# Substitutions in a minibinder against an outer membrane efflux protein

The target, an outer membrane efflux protein from Desulfobacterales (possibly one domain of it): MWIFDTFFSRKQVLIPISQSHRSLNRQVCGETKQAFFNAKSSWERIPVAKAAVGQAGESLRIVKNRYDRGLFTITDLLDAEVAVQQSMMNHLKSLHDYKAAATRLSLAAGSMDKI

The starting minibinder, 77 residues long: LINKIRKRRIRTSLEIIENAGNRSPEMERLVARIKELVEQMEAIPDDDDDDEDEEELIEIMEKAQDALQKAVKVLKQ

This is the structural model for those sequences.
């Protein structure tokens, strides 16, 4: 409460200052809207990436069984193992991306509270 | 715990590469590169939730993934 009042009071000296205050508010609102959509998009990618890990894991299980029976090559086994690792890395990146986007949204929303 | 699983899987990939028996200079450089990257990953604590350490881990893992994919291409030649 007091921080917002102090901030607005400093900006009420002249009409140009009031116009600058509205331009700043419009910029912060736009930044918060963009941060919200980025966070939402990042959040939605997490379950997709997690499902991909499950799919790659099942493929590796099948390939491993066929490799053990001499039906697939060691190159096939490595390729399936590397695919699992790629999917796990993509899932980690999706979690990290969301955490970063959520932090940016929190900072943007905090700036609106101070206006 | 999740970081331990990821480190273990890279080591499993190294074992598969070694069992494939390709001793070409390119494969040996890739194996050495992957081992170096694993050592870098092990320097990061498994329970560290620092965002900068997590970003470093992701970068190291991306480099290791690139080397592993190149190793698959060498075996397919």
């Amino acid at each position: 409460m007091w921080i917002f009042d102090t901030f607005f009071s400093r900006k009420q000296v002249l009409i140009p200052i009031s116009q600058s205050h509205r331009s700043l508010n419009r910029q912060v609102c736009g930044e918060t809207k963009q941060a919200f959509f980025n966070a939402k998009s990042s959040w939605e990618r997490i379950p997709v990436a997690k499902a991909a890990v499950g799919q790659a894991g099942e493929s590796l299980r099948i390939v491993k069984n066929r490799y053990d029976r001499g039906l697939f090559t060691i190159t096939d086994l490595l390729d399936a193992e590397v695919a699992v690792q790629q999917s796990m890395m993509n899932h980690l990146k999706s979690l990290h991306d969301y955490k970063a986007a959520a932090t940016r949204l929190s900072l943007a929303a905090g700036s609106m509270d101070k206006i | 715990l999740i970081n331990k699983i990821r480190k273990r899987r890279i080591r499993t990939s190294l074992e598969i590469i070694e069992n494939a028996g390709n001793r070409s200079p390119e494969m040996e450089r890739l194996v050495a590169r992957i081992k170096e990257l694993v050592e870098q990953m092990e320097a990061i604590p498994d329970d560290d939730d620092d965002d900068e350490d997590e970003e470093e881990l992701i970068e190291i893992m991306e480099k290791a993934q690139d080397a592993l994919q190149k190793a698959v291409k060498v075996l397919k030649q």

The site is helical. At one end, binder I16 lies against target I74, L77, L78 and E81, while binder V72 meets target L78 and D79. In the middle, binder R9 forms a salt bridge with target E81, and binder Q65 hydrogen bonds to target Q86. At the other end, binder I58 rests on target L92, K93 and H96, and binder E62 and E54 pair with target K93 and K99, respectively.

All structures and outcomes here are computed rather than measured, so every effect on binding is a prediction. Substitutions are always in the binder, and each mutant is built on and compared with the baseline, the best design so far.

## N19->Q + I58->L + L68->M

This mutant ranks worse than the starting design, which remains the baseline. Q19 gains a hydrogen bond to target Y67, but L58 exchanges target H96 for M89, and M68 only grazes target V82. Binder E54 also loses its salt bridge. A poorer fit along helix 3 may outweigh the new bond.

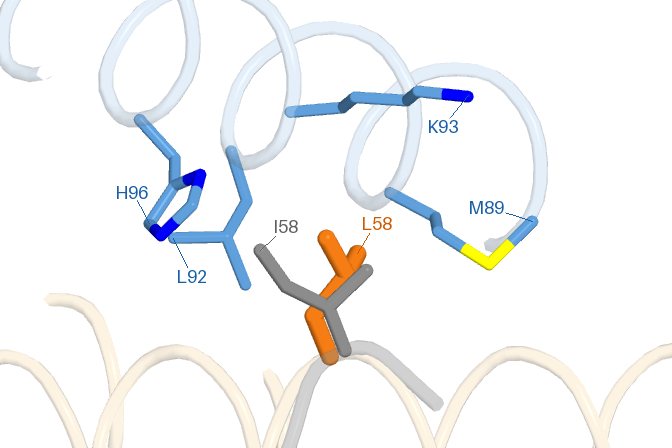
I58->L beside target M89, L92, K93 and H96, with the old side chain gray, the new one orange and target residues blue. Only one of the repeated predictions is pictured each time, with dashes for its possible hydrogen bonds; the description keeps to bonds found in a majority of the models.

## T12->V + A20->S + L68->A

Predicted affinity is far lower with these substitutions. V12 gains contact with target E81 and S20 stays against target I74, but the short A68 hardly reaches target V82. Binder E54 also loses its polar bonds to target H96 and K99. Reduced hydrophobic coverage at position 68 is one plausible cause.

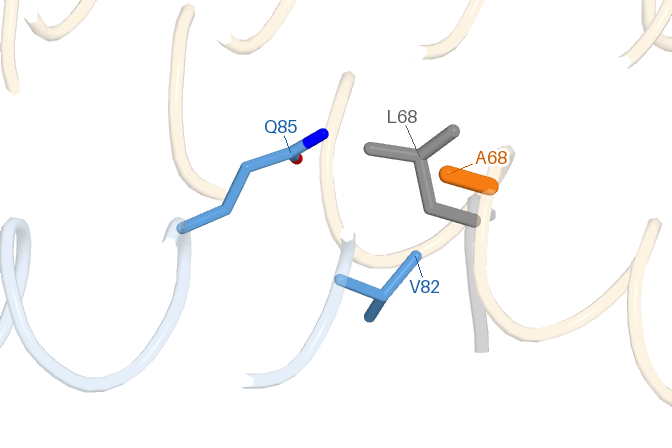
L68->A with target V82 and Q85.

## I5->A + S13->Y + E54->A

The combination is predicted to be strongly deleterious. The mutant cannot be placed reliably on the target, so its contacts are unknown. In the baseline, S13 hydrogen bonds to target Q85, and E54 engages target H96 and K99. Tyrosine may crowd the first site, while alanine lacks the carboxylate used at the second.

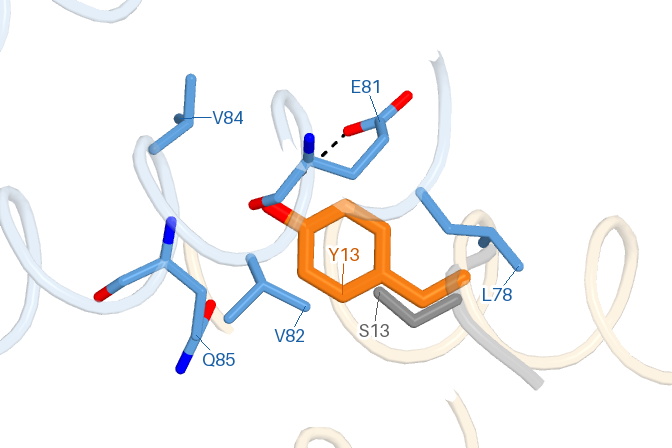
S13->Y among target L78, E81, V82, V84 and Q85.

## I10->V + S13->A

Predicted affinity increases, and both substitutions enter the baseline. A13 gives up the hydrogen bond to target Q85, against which V10 now settles. Binder I5 and R6 gain contact with target M88, with R6 also bonding to its backbone. The smaller side chains may let helix 1 seat more closely. Losing a hydrogen bond need not cost much, since its partners could otherwise bond to water.

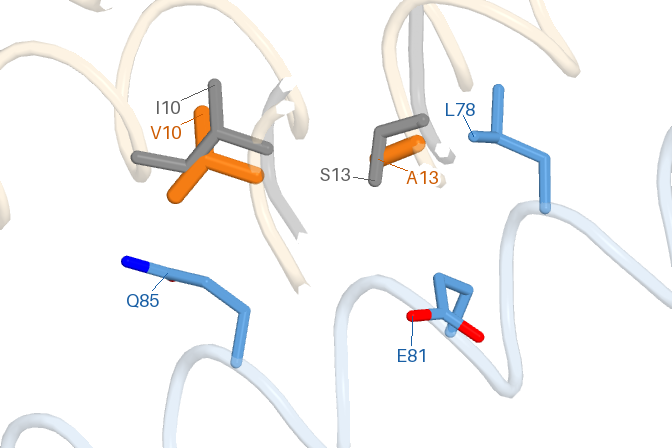
S13->A and I10->V with target L78, E81 and Q85.

## A20->M + E54->T + M61->L

This set is predicted to be neutral and is not carried forward. M20 and L61 keep the contacts with target I74 and M89, respectively. T54 loses the salt bridge to target K99, but binder D51 takes it over, which suggests that neighboring acidic residues can cover for one another.

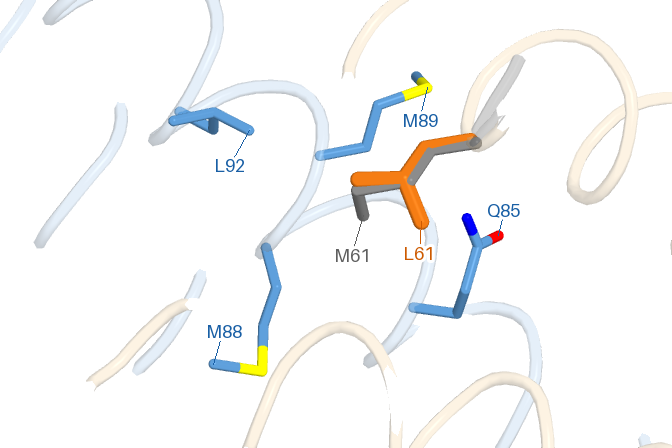
M61->L near target Q85, M88, M89 and L92.

## I16->Y + E62->Q

The pair ranks far worse than the baseline. Y16 touches the same target residues as isoleucine, so the contacts reveal no fault there, although a flat ring may fit less well. Q62 stays against target M89 but, being uncharged, loses the salt bridge to target K93. Either change could be responsible.

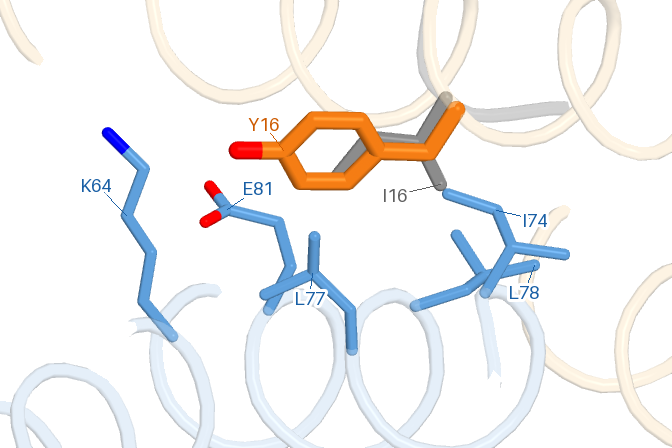
I16->Y with target K64, I74, L77, L78 and E81.

## N19->L + D51->H + L68->M

Predicted affinity is essentially unchanged, and the baseline stands. L19 and H51 make fuller contact with target I74 and H96, respectively. Meanwhile, M68 leaves target V82, and binder E55 loses its hydrogen bond to target H96. These gains and losses may cancel.

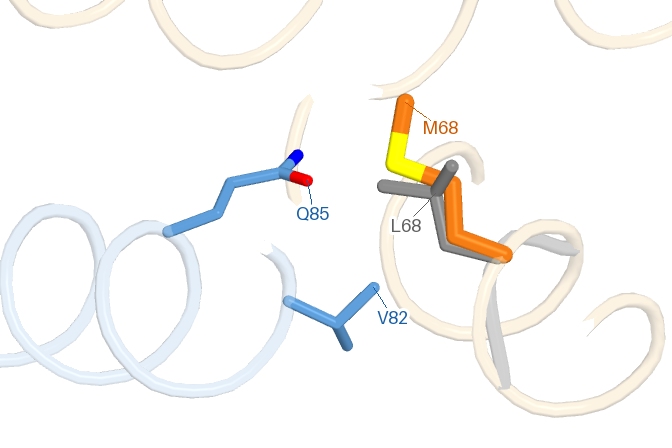
L68->M beside target V82 and Q85.

## R9->F + I16->F

Together, the phenylalanines are predicted to destabilize the complex greatly. F9 cannot form the salt bridge to target E81, and F16 retains only target L78. The binder shifts, bringing its E15 close to the like-charged target E81 and breaking the hydrogen bonds of binder R6. The rings appear hard to accommodate in the original orientation.

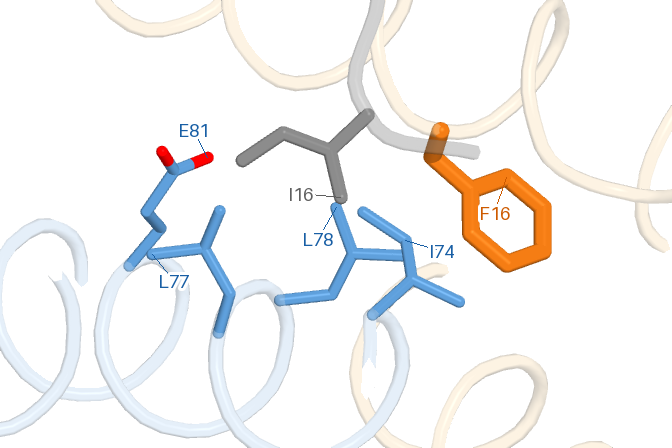
I16->F with target I74, L77, L78 and E81.

## D51->E + E62->Y + Q65->E

Here predicted affinity decreases sharply. E51 gains a salt bridge to target K99, but Y62 loses the one to target K93, and E65 no longer hydrogen bonds to target Q86. Unlike glutamine, charged glutamate has no side-chain donor, which may matter here. Binder R6 also loses its bonds to target M88 and H91.

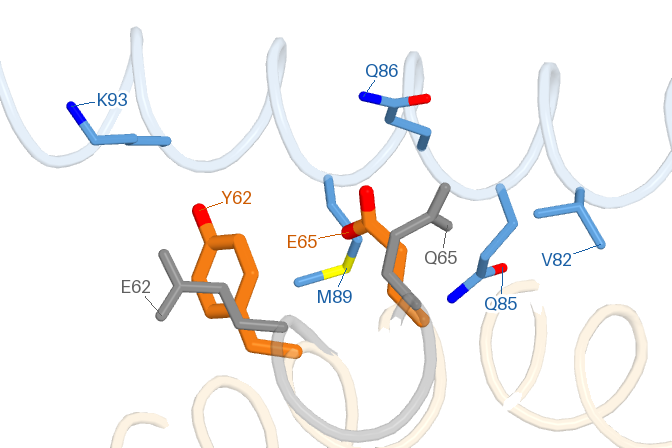
Q65->E and E62->Y with target V82, Q85, Q86, M89 and K93.

## I16->M + D51->R

This mutant ranks worse. M16 loses target I74, and R51 only brushes target H96 and T103. Binder A20, L68 and L75 also lose contacts, suggesting that flexible methionine supports the packing around target I74 less well than branched isoleucine.

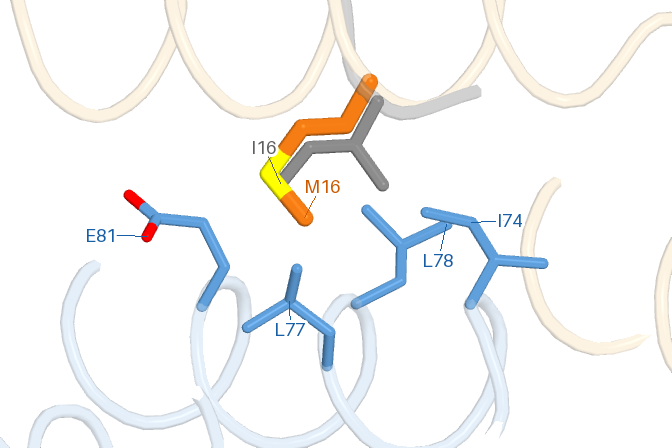
I16->M beside target I74, L77, L78 and E81.

## N3->F + A13->M

These substitutions are predicted to be highly deleterious. Both add contacts, F3 with target L92 and M13 with target E81 and V82, yet binder I5, V10 and T12 lose theirs. A large residue at position 13 may prop helix 1 away from the target, a reading consistent with the earlier tyrosine and alanine mutants.

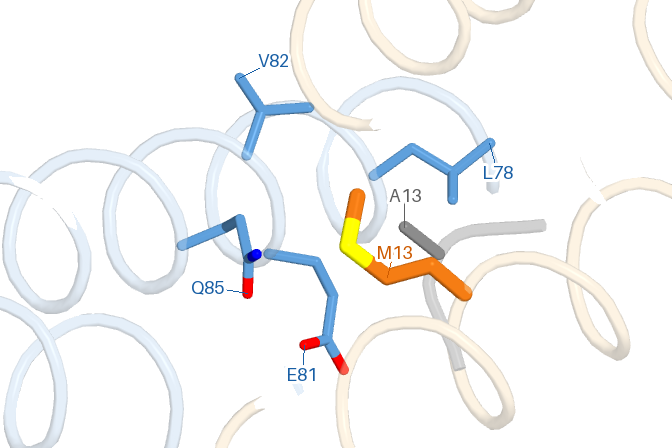
A13->M among target L78, E81, V82 and Q85.

## I5->Y + R9->V + Q65->R

Predicted affinity is lower than the baseline's. Y5 keeps target M88, and V9 still meets target V84 and M88 but offers nothing polar to target E81. R65 retains a hydrogen bond to target Q86 while losing target Q85 and M89. The losses at positions 9 and 65 are both possible causes.

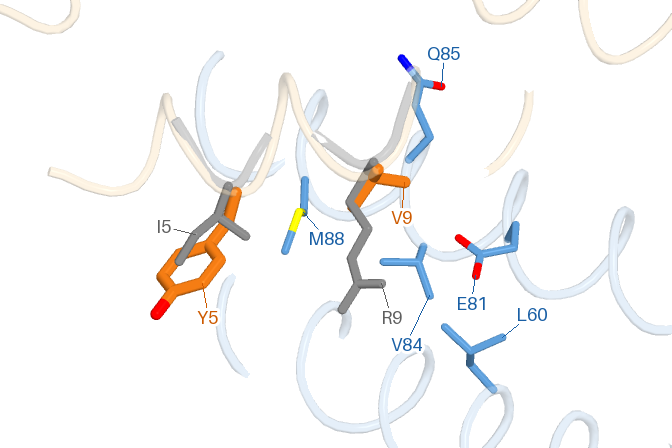
R9->V and I5->Y with target L60, E81, V84, Q85 and M88.

## R6->M + I58->K + V72->F

The mutant ranks far worse, and no dependable model of its complex emerges. Only the old contacts offer clues. Methionine cannot reproduce arginine's hydrogen bonds to target M88 and H91, lysine would bring positive charge near target K93, and phenylalanine may be too large beside target L78 and D79.

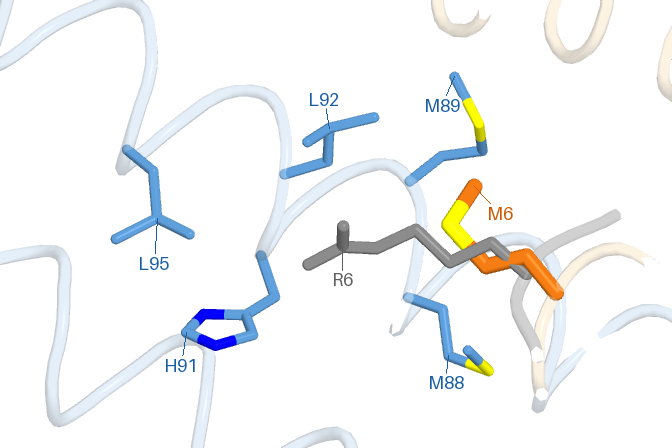
R6->M near target M88, M89, H91, L92 and L95.

## T12->E + M61->R + V72->T

This trio is predicted to destabilize the complex severely, and the binder's placement is uncertain. Judging from the baseline, E12 would face the like charge of target E81, R61 would put a charge against target M89, and T72 would bring a hydroxyl to target L78. Any of these could contribute.

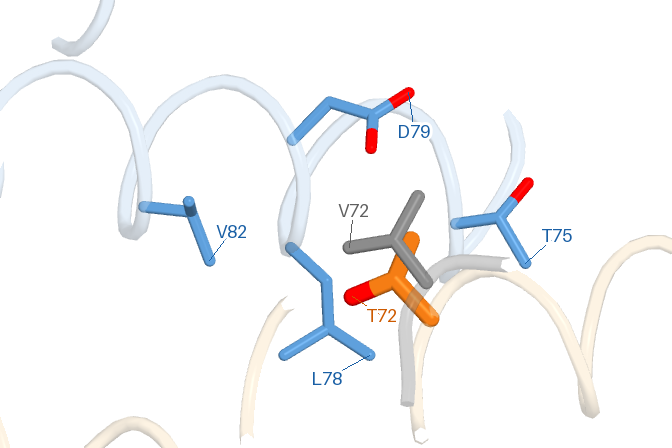
V72->T with target T75, L78, D79 and V82.

## I58->R + Q69->F + K76->Q

Predicted affinity is much lower, with no trustworthy bound arrangement. In the baseline, Q69 skims target V82 and Q86, K76 touches target T75, and I58 lies against target L92, K93 and H96. Arginine, like lysine before it, may be repelled by target K93, although neither substitution is tested alone.

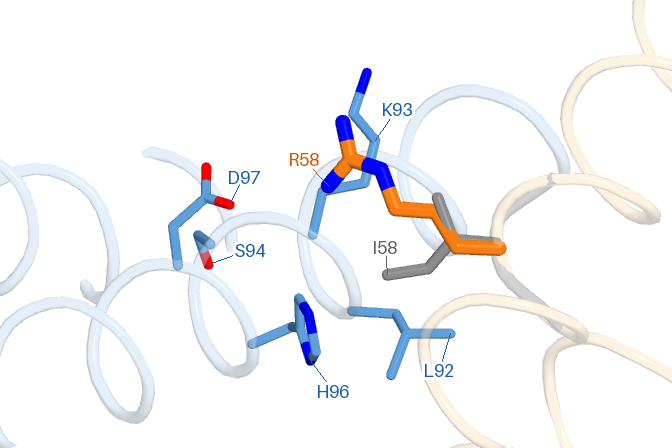
I58->R, laid onto the baseline's pose, with target L92, K93, S94, H96 and D97.

## I2->E + R9->H + M61->L

This mutant ranks better and becomes the baseline. Position 2, previously without a steady partner, now forms a salt bridge with target K50. H9 replaces the salt bridge to target E81 with a hydrogen bond and keeps target V84 and M88. L61 stays on target M89, while binder Q65 loses a hydrogen bond to target Q86. The new charge pair is a plausible source of the gain, but no mutant isolates it.

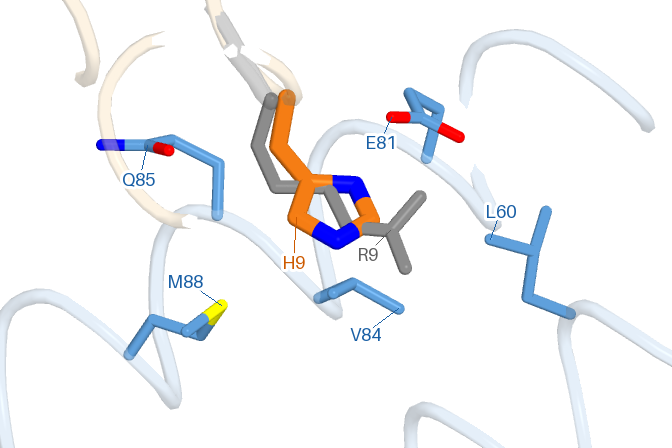
R9->H with target L60, E81, V84, Q85 and M88.

## The resulting design

The best design overall carries I2->E + R9->H + I10->V + S13->A + M61->L. It ranks far better than the start, and its interface is modeled with confidence.

Its sequence: LENKIRKRHVRTALEIIENAGNRSPEMERLVARIKELVEQMEAIPDDDDDDEDEEELIEILEKAQDALQKAVKVLKQ

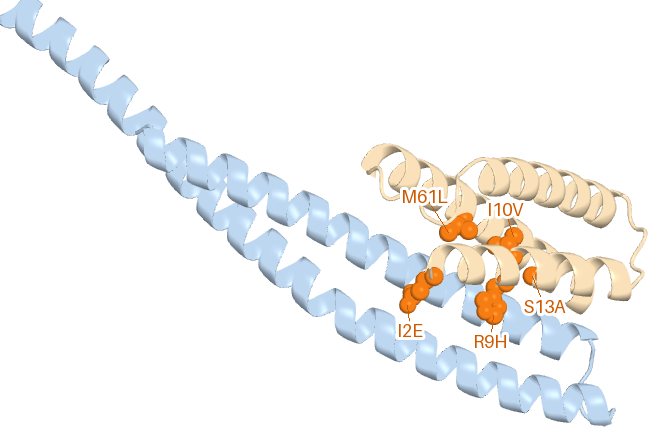
The whole final complex, with the target pale blue, the binder pale orange and side chains that differ from the start as orange spheres.

## What this target wants from a binder

Because every mutant combines substitutions, preferences at single positions are inferences. The predictions favor aliphatic side chains along the target's hydrophobic stripe: binder I16 on target I74, L77 and L78, binder V72 on target L78, binder L68 on target V82, leucine or methionine at binder position 61 on target M89, and binder I58 on target L92. They also favor compact residues on helix 1, namely V10 and A13.

Around this core, the predictions favor matched polar partners. Binder position 9 does best with arginine or histidine, which can bond to target E81 while covering target V84 and M88. Binder R6 and Q65 donate hydrogen bonds to the target backbone, and binder E2, E62 and E54 pair with target K50, K93 and K99, respectively, although the last pairing appears replaceable.

The predictions disfavor combinations that put bulk at binder position 13, aromatic rings at 9 or 16, or positive charge at 58 or 61, as well as those that replace I16, E62, Q65 or V72. Added contacts count for little when the existing ones are disturbed.